Fitting a nanobody to a Fis family transcriptional regulator

The site on this Burkholderiaceae Fis family transcriptional regulator poses a mixed chemical problem. Its helices present hydrophobic side chains among acidic and basic ones, and one helix ends in a loop with exposed backbone. A binder must cover the greasy surface without stranding polar groups. All structures and changes in binding described here are computed, not measured.

Target sequence: MLLPLPAAAVRNRSLKFHACLETVRRGFGQPQHLVELASLMYITWFLQRAGYGDLPLAQFHEAEQYMELANRRGAEKGTWLLDNEGYPSFECLLTLHDQQLSAAPAHAIVSAEDELMRFIDGDSPSPLPAMPA

Starting nanobody (VHH): QVQLVESGGGLVQAGGSLRLSCAASGRAVWLNVMAWFRQAPGKEREFVAAVDRDGDTEYADSVKGRFTISRDNAKNTVFLQMNSLKPEDTAVYYCAARVFDDDWSDPESYHYWGQGTQVTVSS

Modelled complex:
């Protein structure tokens, strides 16, 4: 599968992630919305590692930290929100991911999804590499 | 590891009802779409119904109006209520799940599968 995804499939995926972030921003977030944003973050990383994009690793770790704080807040207080600084962080990931969906061949997207599923099936707390010392 | 375990299959007379359950374990919170497929002897596995985390549903035309899919996100469990059963509904019913919210009716798009539960509808 050397061809990109069909334009309709790209649009549908992009719309779902953008709508998810907006739902959280407007105060209607649920645990599943944060899980969806976490899947976006990790898929975006896997696609970048495959050659699609050039966002610093530190920005992925920052987004992950905002996600960890949001999940902790949700578990403790029942409010499923990002910190204010988390929204521009995830907007940056959404922008990169939209570019990846348009540029990457379908097999690269499938491979990134497989990597997420390997993470889900394993015991690691994060699929991101450690920050350099 | 994600595991899917079906229950609720059995023998029922035409016109009867059954309720199937599928419990997901492991890191199941990541599962976006959960679905039921079925496979009758000598036939290909076919889509029955699916539901996503938000409760949106899709049904095969052959079961629409008779089957209802529902989901309990807190328990990571999906249900299939089957009413007005016909002999043509006889099959092994498989629970399936996927992380991504894309083509719900394609069995090749699902990454996690249960072992299946037999449903037999006698005339």
């Amino acid at each position: 599968m050397l061809l990109p995804l069909p334009a309709a499939a790209v649009r549908n995926r992009s719309l779902k992630f953008h709508a998810c972030l907006e739902t959280v921003r407007r105060g209607f977030g649920q645990p599943q919305h944060l899980v969806e944003l976490a899947s976006l973050m990790y898929i975006t990383w896997f696609l970048q590692r495959a050659g699609y994009g050039d966002l610093p690793l530190a920005q992925f770790h920052e987004a992950e930290q905002y996600m960890e704080l949001a999940n902790r807040r949700g578990a403790e207080k029942g409010t499923w929100l990002l910190d204010n600084e988390g929204y521009p962080s995830f907007e940056c990931l959404l922008t990169l991911h939209d570019q990846q969906l348009s540029a990457a061949p379908a097999h690269a997207i499938v491979s990134a999804e497989d990597e997420l599923m390997r993470f889900i099936d394993g015991d690691s707390p994060s699929p991101l590499p450690a920050m350099p010392a | 590891q994600v595991q899917l375990v079906e229950s609720g299959g059995g023998l029922v007379q035409a016109g009867g009802s059954l309720r199937l359950s599928c419990a997901a374990s492991g890191r199941a919170v990541w599962l976006n779409v959960m679905a039921w497929f079925r496979q009758a002897p000598g036939k290909e596995r076919e889509f029955v119904a699916a539901v996503d985390r938000d409760g949106d549903t899709e049904y095969a035309d052959s079961v629409k109006g008779r089957f209802t899919i529902s989901r309990d996100n807190a328990k990571n469990t999906v249900f299939l209520q089957m009413n007005s059963l016909k002999p043509e509904d006889t099959a092994v019913y498989y629970c399936a799940a996927r992380v991504f919210d894309d083509d719900w009716s394609d069995p090749e798009s699902y990454h996690y599968w249960g072992q299946g539960t037999q449903v037999t509808v006698s005339s």

Numbering runs sequentially along each chain, without an antibody scheme. Residues belong to the binder unless marked as the target's. Each variant is built on the best design so far, called the reference.

1. How does p.Arg27Tyr/p.Arg53Phe/p.Tyr112Trp stack up against the reference on predicted binding? Result: Far behind it, so the starting design stays. In that design, Arg27 in CDR1 hydrogen-bonds to the backbone of target Phe119, Gly122 and Ser124. Arg53 in CDR2 rests against target Gln32 and Val35, and Tyr112 in CDR3 hydrogen-bonds to target Asp121. The variant cannot be placed reliably, and no single change can yet be blamed.

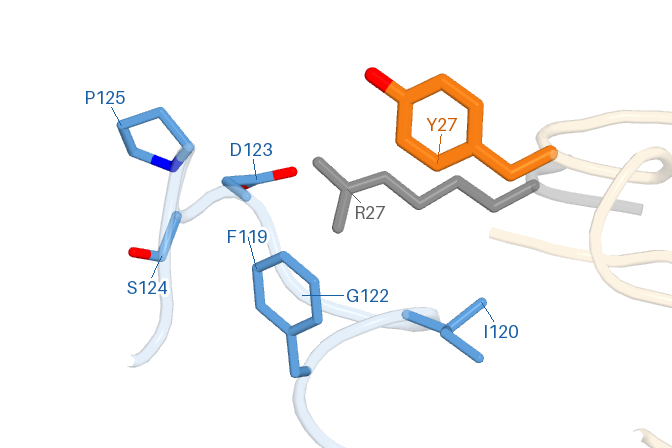
Position 27 in p.Arg27Tyr beside target residues Phe119, Ile120 and Gly122 to Pro125, with the old side chain gray, the new one orange and the target's residues blue. Dashes in these pictures mark polar contacts in a single prediction; only those that persist from model to model count as bonds in the text.

2. Does p.Arg27Lys/p.Asp102Trp/p.Tyr112Glu leave predicted binding intact? Result: No, it impairs binding and is dropped. Lys27 bonds to the backbone of target Ile120 and Gly122, a shorter stretch than arginine spans. Trp102 in CDR3 trades a salt bridge with target Arg13 for hydrophobic contacts, while Glu112 brings negative charge close to target Asp121. Any of these could hurt, despite a new salt bridge from Arg98 to target Glu113.

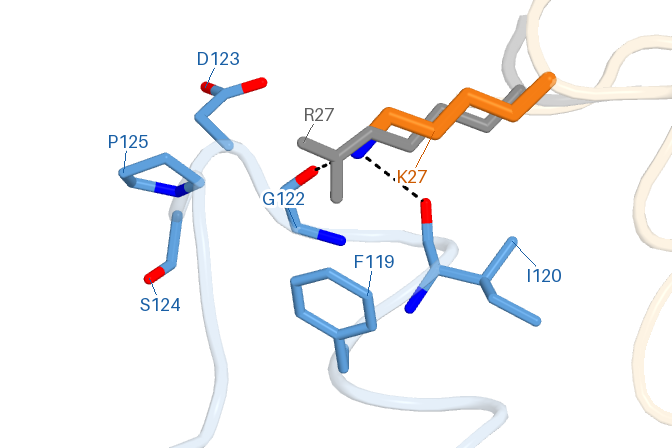
The p.Arg27Lys change beside target Phe119, Ile120 and Gly122 to Pro125.

3. What impact does p.Asp101Ala have on predicted binding strength? Result: Essentially none, and the reference stands. Asp101 in CDR3 forms a salt bridge with target Lys16, whereas alanine makes no lasting contact. Asp54 now pairs with that lysine and Arg53 with target Glu36, which may compensate.

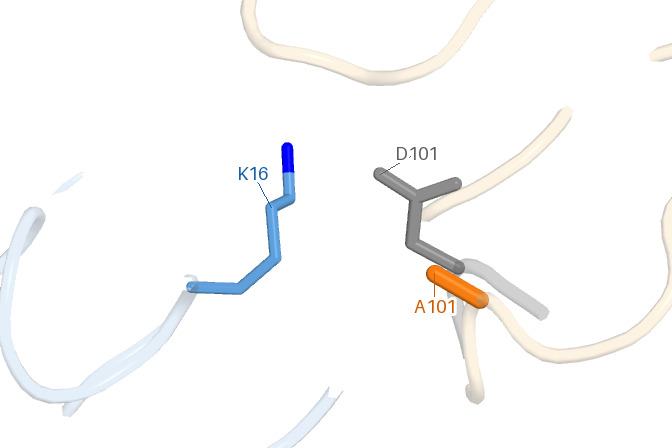
The p.Asp101Ala change beside target Lys16.

4. Might p.Arg53Lys/p.Val99Pro/p.Asp102Glu make this a weaker binder in the model? Result: Not weaker, just equivalent, and it is not kept. Lys53 leaves target Val35 and forms a salt bridge with target Glu36. Pro99 in CDR3 sits against target Met117 and Ile120, which valine only grazes, and Glu102 preserves the bridge to target Arg13. The added contacts bring no net gain.

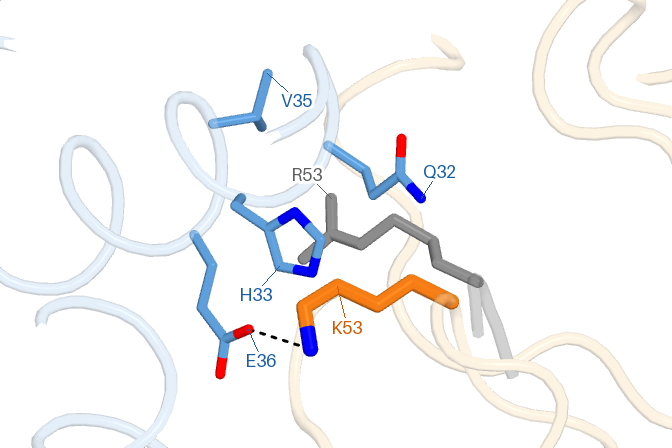
The p.Arg53Lys change beside target Gln32, His33, Val35 and Glu36.

5. How does p.Arg27Asn/p.Trp30Arg/p.His111Leu compare with the reference on predicted binding? Result: It falls far behind and is discarded. No dependable binding geometry emerges. In the reference, Trp30 in CDR1 covers target Val35, Ala38, Ser39, Tyr42, Phe119 and Ile120, and His111 in CDR3 touches target Met117. A charge in that largely hydrophobic patch is plausibly costly, as is asparagine's short reach at 27.

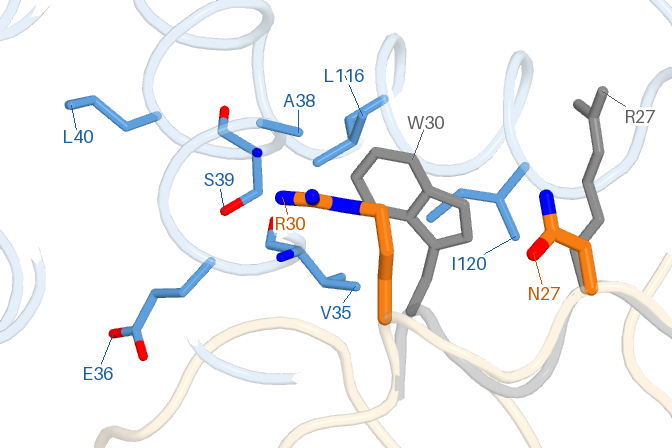
The p.Trp30Arg and p.Arg27Asn changes laid onto the reference pose, with target Val35, Glu36, Ala38, Ser39, Leu40, Leu116 and Ile120.

6. Does predicted binding survive p.Val29Tyr? Result: Yes, essentially untouched, and the reference is unchanged. Either residue at this CDR1 position only brushes target Val35, which suggests an edge position with room to spare.

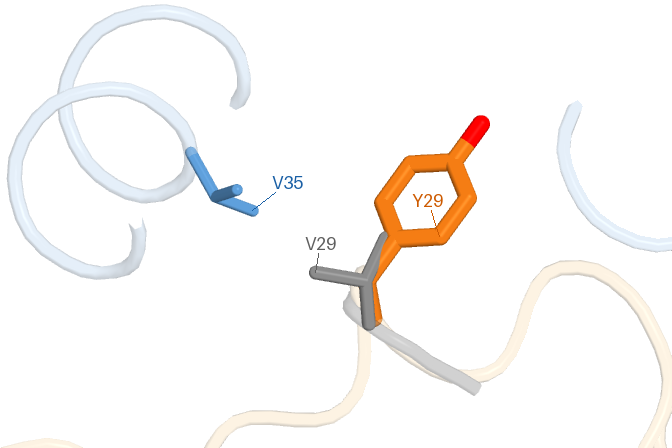
The p.Val29Tyr change beside target Val35.

7. What does p.Arg27Tyr alone do to predicted binding strength? Result: Strength decreases sharply, so arginine stays. This change is enough to leave the model without a credible complex. Arginine's guanidinium can donate hydrogen bonds to several backbone carbonyls where the target helix ends, a job that tyrosine's lone hydroxyl presumably cannot do.

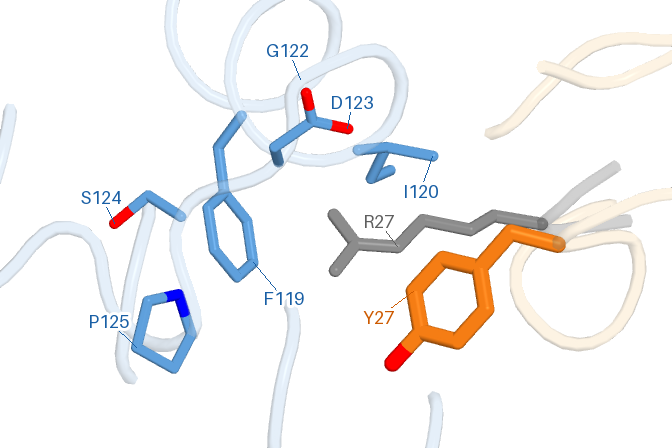
The p.Arg27Tyr change beside target Phe119, Ile120 and Gly122 to Pro125.

8. Is p.Trp30Leu/p.Asp54Thr/p.Asp101Asn expected to make a weaker binder? Result: Yes, much weaker, and it is set aside. Its placement on the target is uncertain. Asp54 in CDR2 only skims target Gln32 and His33 in the reference, and Asp101 has proved replaceable. Suspicion therefore falls on losing the aromatic ring at 30, although removing both acids near target Lys16 could also matter.

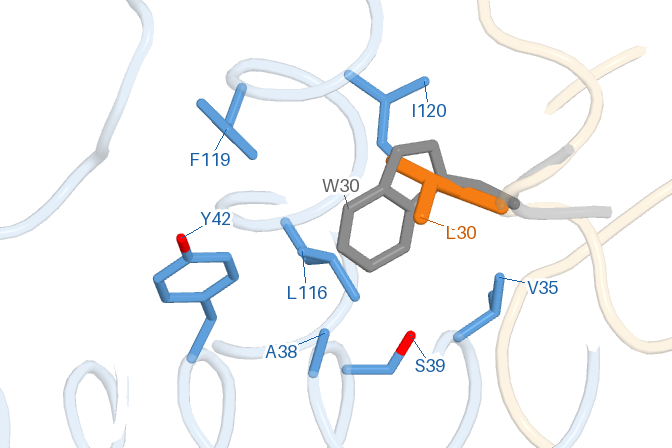
The p.Trp30Leu change beside target Val35, Ala38, Ser39, Tyr42, Leu116, Phe119 and Ile120.

9. Where does p.Arg27Pro/p.Phe100Ser stand against the reference on predicted binding? Result: Far behind, and neither change is kept. The model finds no convincing fit. Proline has no hydrogen-bond donor to replace Arg27, and serine is probably too small and polar to replace Phe100, the CDR3 ring lying against target Ile43, Glu113 and Leu116.

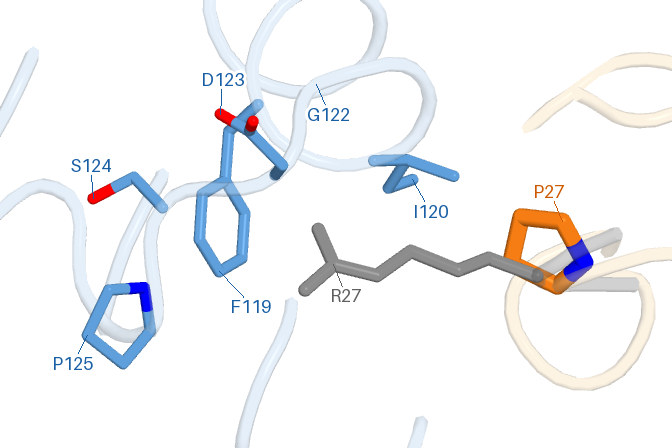
The p.Arg27Pro change beside target Phe119, Ile120 and Gly122 to Pro125.

10. Does p.Arg53Leu/p.Asp101Glu/p.Asp102Arg leave predicted binding intact? Result: No, binding suffers, and the reference stays. Leu53 loses target Val35 but gains a backbone hydrogen bond to target Gln32. Glu101 touches target Lys16 without a salt bridge. Arg102 pairs with target Glu113 yet sits near target Arg13, so attraction turned to repulsion is a likely cost.

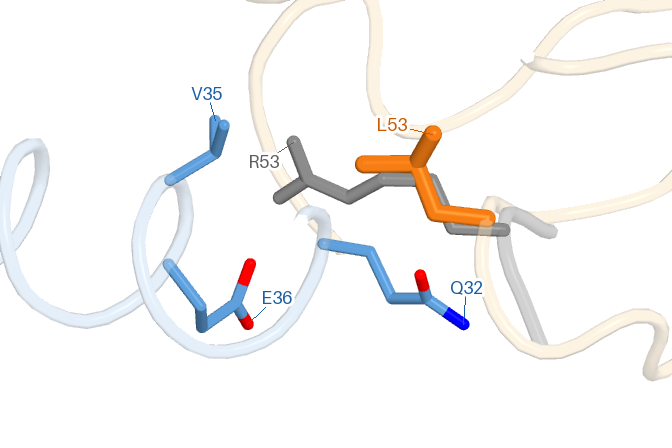
The p.Arg53Leu change beside target Gln32, Val35 and Glu36.

11. How does p.Arg53Thr/p.Asp101Gln affect predicted binding strength? Result: Strength increases, and this variant becomes the reference. Thr53 stays against target Gln32 and adds a backbone hydrogen bond to it, while Gln101 touches target Lys16 without the old salt bridge. Variant 10 makes the same contacts at these positions, so they do not explain the gain by themselves. Keeping Asp102 may be part of the difference.

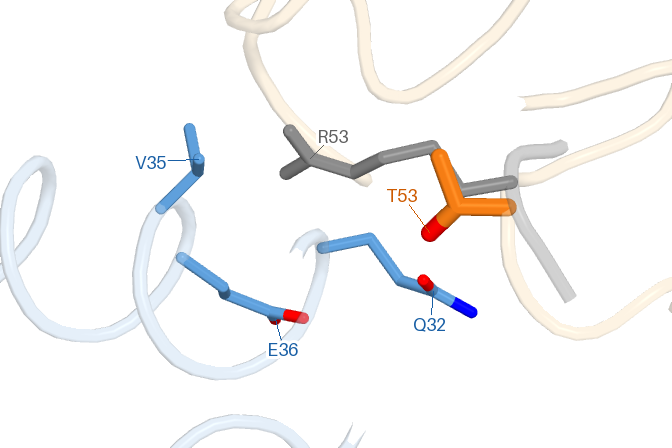
The p.Arg53Thr change beside target Gln32, Val35 and Glu36.

12. Might p.Asp54Asn/p.Tyr112Ile weaken predicted binding? Result: No, it is about equivalent and is not adopted. Asn54 loses the hydrogen bond that Asp54 now makes to target His33. Ile112 keeps target Met117 but lets go of target Asp121. That aspartate gains a backbone hydrogen bond with framework Val2, perhaps offsetting the losses.

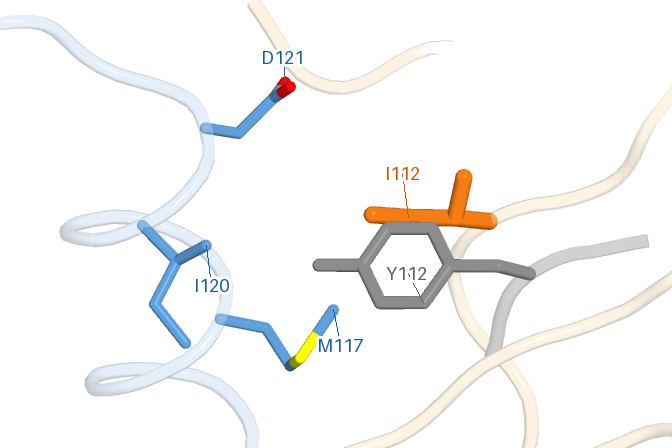
The p.Tyr112Ile change beside target Met117, Ile120 and Asp121.

13. How does p.Trp30Phe stack up against the reference on predicted binding? Result: Ahead of it, making this the new reference. The smaller ring keeps target Val35, Phe119 and Ile120 while releasing target Ala38, Ser39 and Tyr42. Hydrogen bonds appear from Asn32 to target Glu36 and from the Val2 backbone to target Asp121. Phenylalanine may let the neighboring residues settle more closely.

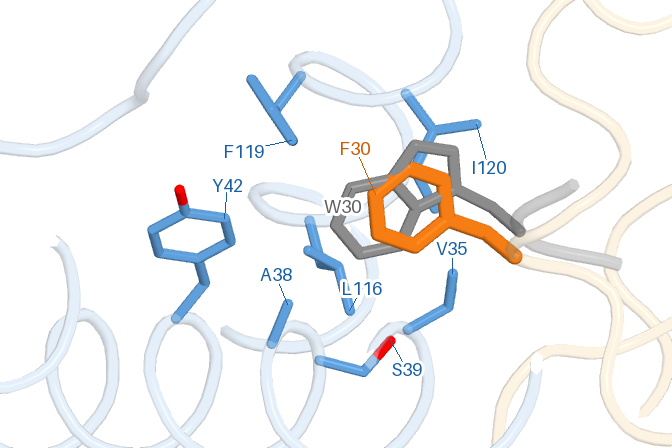
The p.Trp30Phe change beside target Val35, Ala38, Ser39, Tyr42, Leu116, Phe119 and Ile120.

14. Does predicted binding hold up under p.Phe100Thr/p.Tyr112Phe? Result: No, it is badly impaired, and both changes are dropped. Phe100 in the reference contacts target Arg13, Phe17, Ile43, Glu113 and Leu116, whereas threonine retains only target Glu113. Phe112 loses the hydrogen bond to target Asp121. Because variant 12 tolerates losing that bond, the vacated space at 100 is the likelier cause.

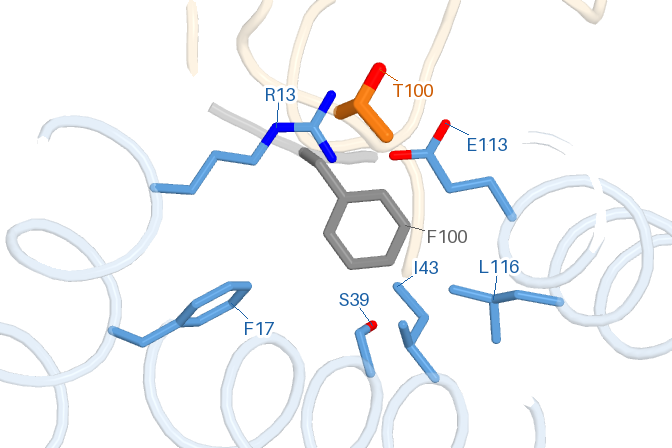
The p.Phe100Thr change beside target Arg13, Phe17, Ser39, Ile43, Glu113 and Leu116.

15. What impact does p.Gln101Ala have on predicted binding strength? Result: Strength is about the same, and Gln101 stays. Alanine gives up target Lys16, and small contacts shift elsewhere. As in variant 3, this side chain seems to contribute little.

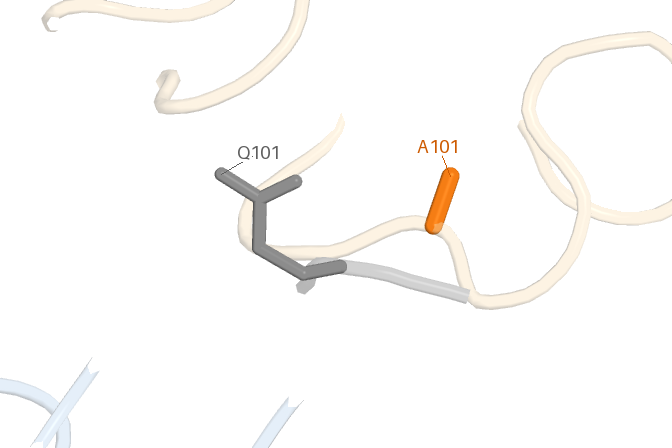
The p.Gln101Ala change, with the reference laid onto the variant's pose and no target residue close enough to draw.

16. Is p.Val29Tyr/p.Phe30Tyr/p.Tyr112Trp expected to make a weaker binder? Result: Not weaker; stronger, in fact, and it becomes the reference. Tyr29 and Tyr30 keep their predecessors' contacts. Trp112 retains target Met117 and the hydrogen bond to target Asp121, and also reaches target Ile120. That extra hydrophobic contact could explain the gain, but no variant isolates it.

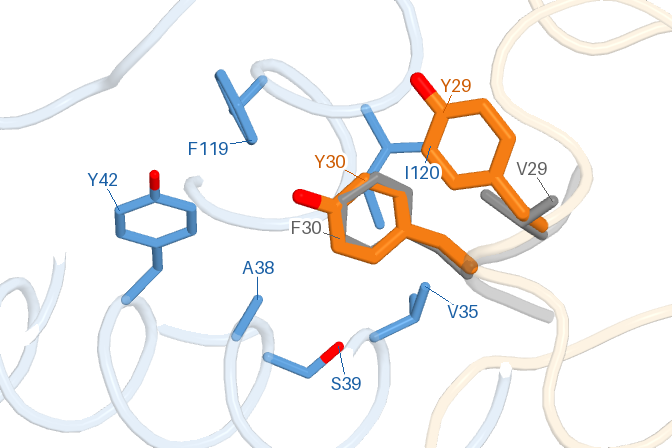
The p.Phe30Tyr and p.Val29Tyr changes with target Val35, Ala38, Ser39, Tyr42, Phe119 and Ile120.

17. How does p.Arg27Ile/p.Asp54Ala/p.Trp112Phe compare with the reference on predicted binding? Result: Far behind it, so the reference stands. No trustworthy complex is modelled. The new side chains cannot supply Arg27's bonds to the target backbone, Asp54's links to target Lys16 and His33, or Trp112's bond to target Asp121. Given variant 7, losing arginine may be enough.

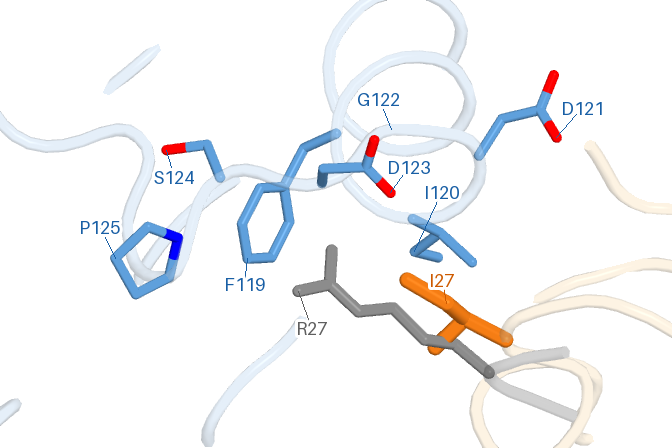
The p.Arg27Ile change beside target Phe119 to Pro125.

The best design overall is variant 16, which differs from the start by p.Val29Tyr/p.Trp30Tyr/p.Arg53Thr/p.Asp101Gln/p.Tyr112Trp. It has a confidently modelled interface and is predicted to bind far better than the starting nanobody.

Final sequence: QVQLVESGGGLVQAGGSLRLSCAASGRAYYLNVMAWFRQAPGKEREFVAAVDTDGDTEYADSVKGRFTISRDNAKNTVFLQMNSLKPEDTAVYYCAARVFQDDWSDPESYHWWGQGTQVTVSS

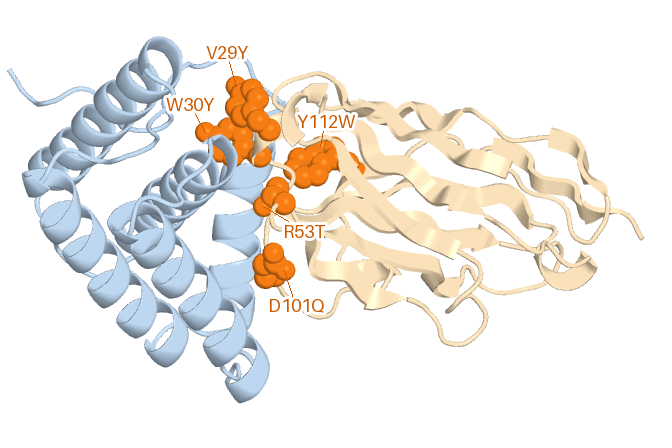
The whole final complex, with the target pale blue, the binder pale orange and the side chains that differ from the start as orange spheres.

Above all, the predictions favor Arg27 bonding to the target backbone around Phe119 to Ser124. Every variant replacing it fares worse, though only tyrosine is tested alone. They also favor aromatic rings at 30, against target Val35, Phe119 and Ile120, and at 100, against target Phe17, Ile43 and Leu116. At 30, phenylalanine outperforms tryptophan, and tyrosine serves in the best design.

Around this core, the favored arrangement has an acid at 102 facing target Arg13, Thr53 against target Gln32, and Trp112 combining hydrophobic contact with a hydrogen bond to target Asp121. Positions 29 and 101 appear permissive. On the evidence of combined changes, the predictions discourage arginine or leucine at 30, small polar residues at 100, and like charges beside target Arg13 or Asp121.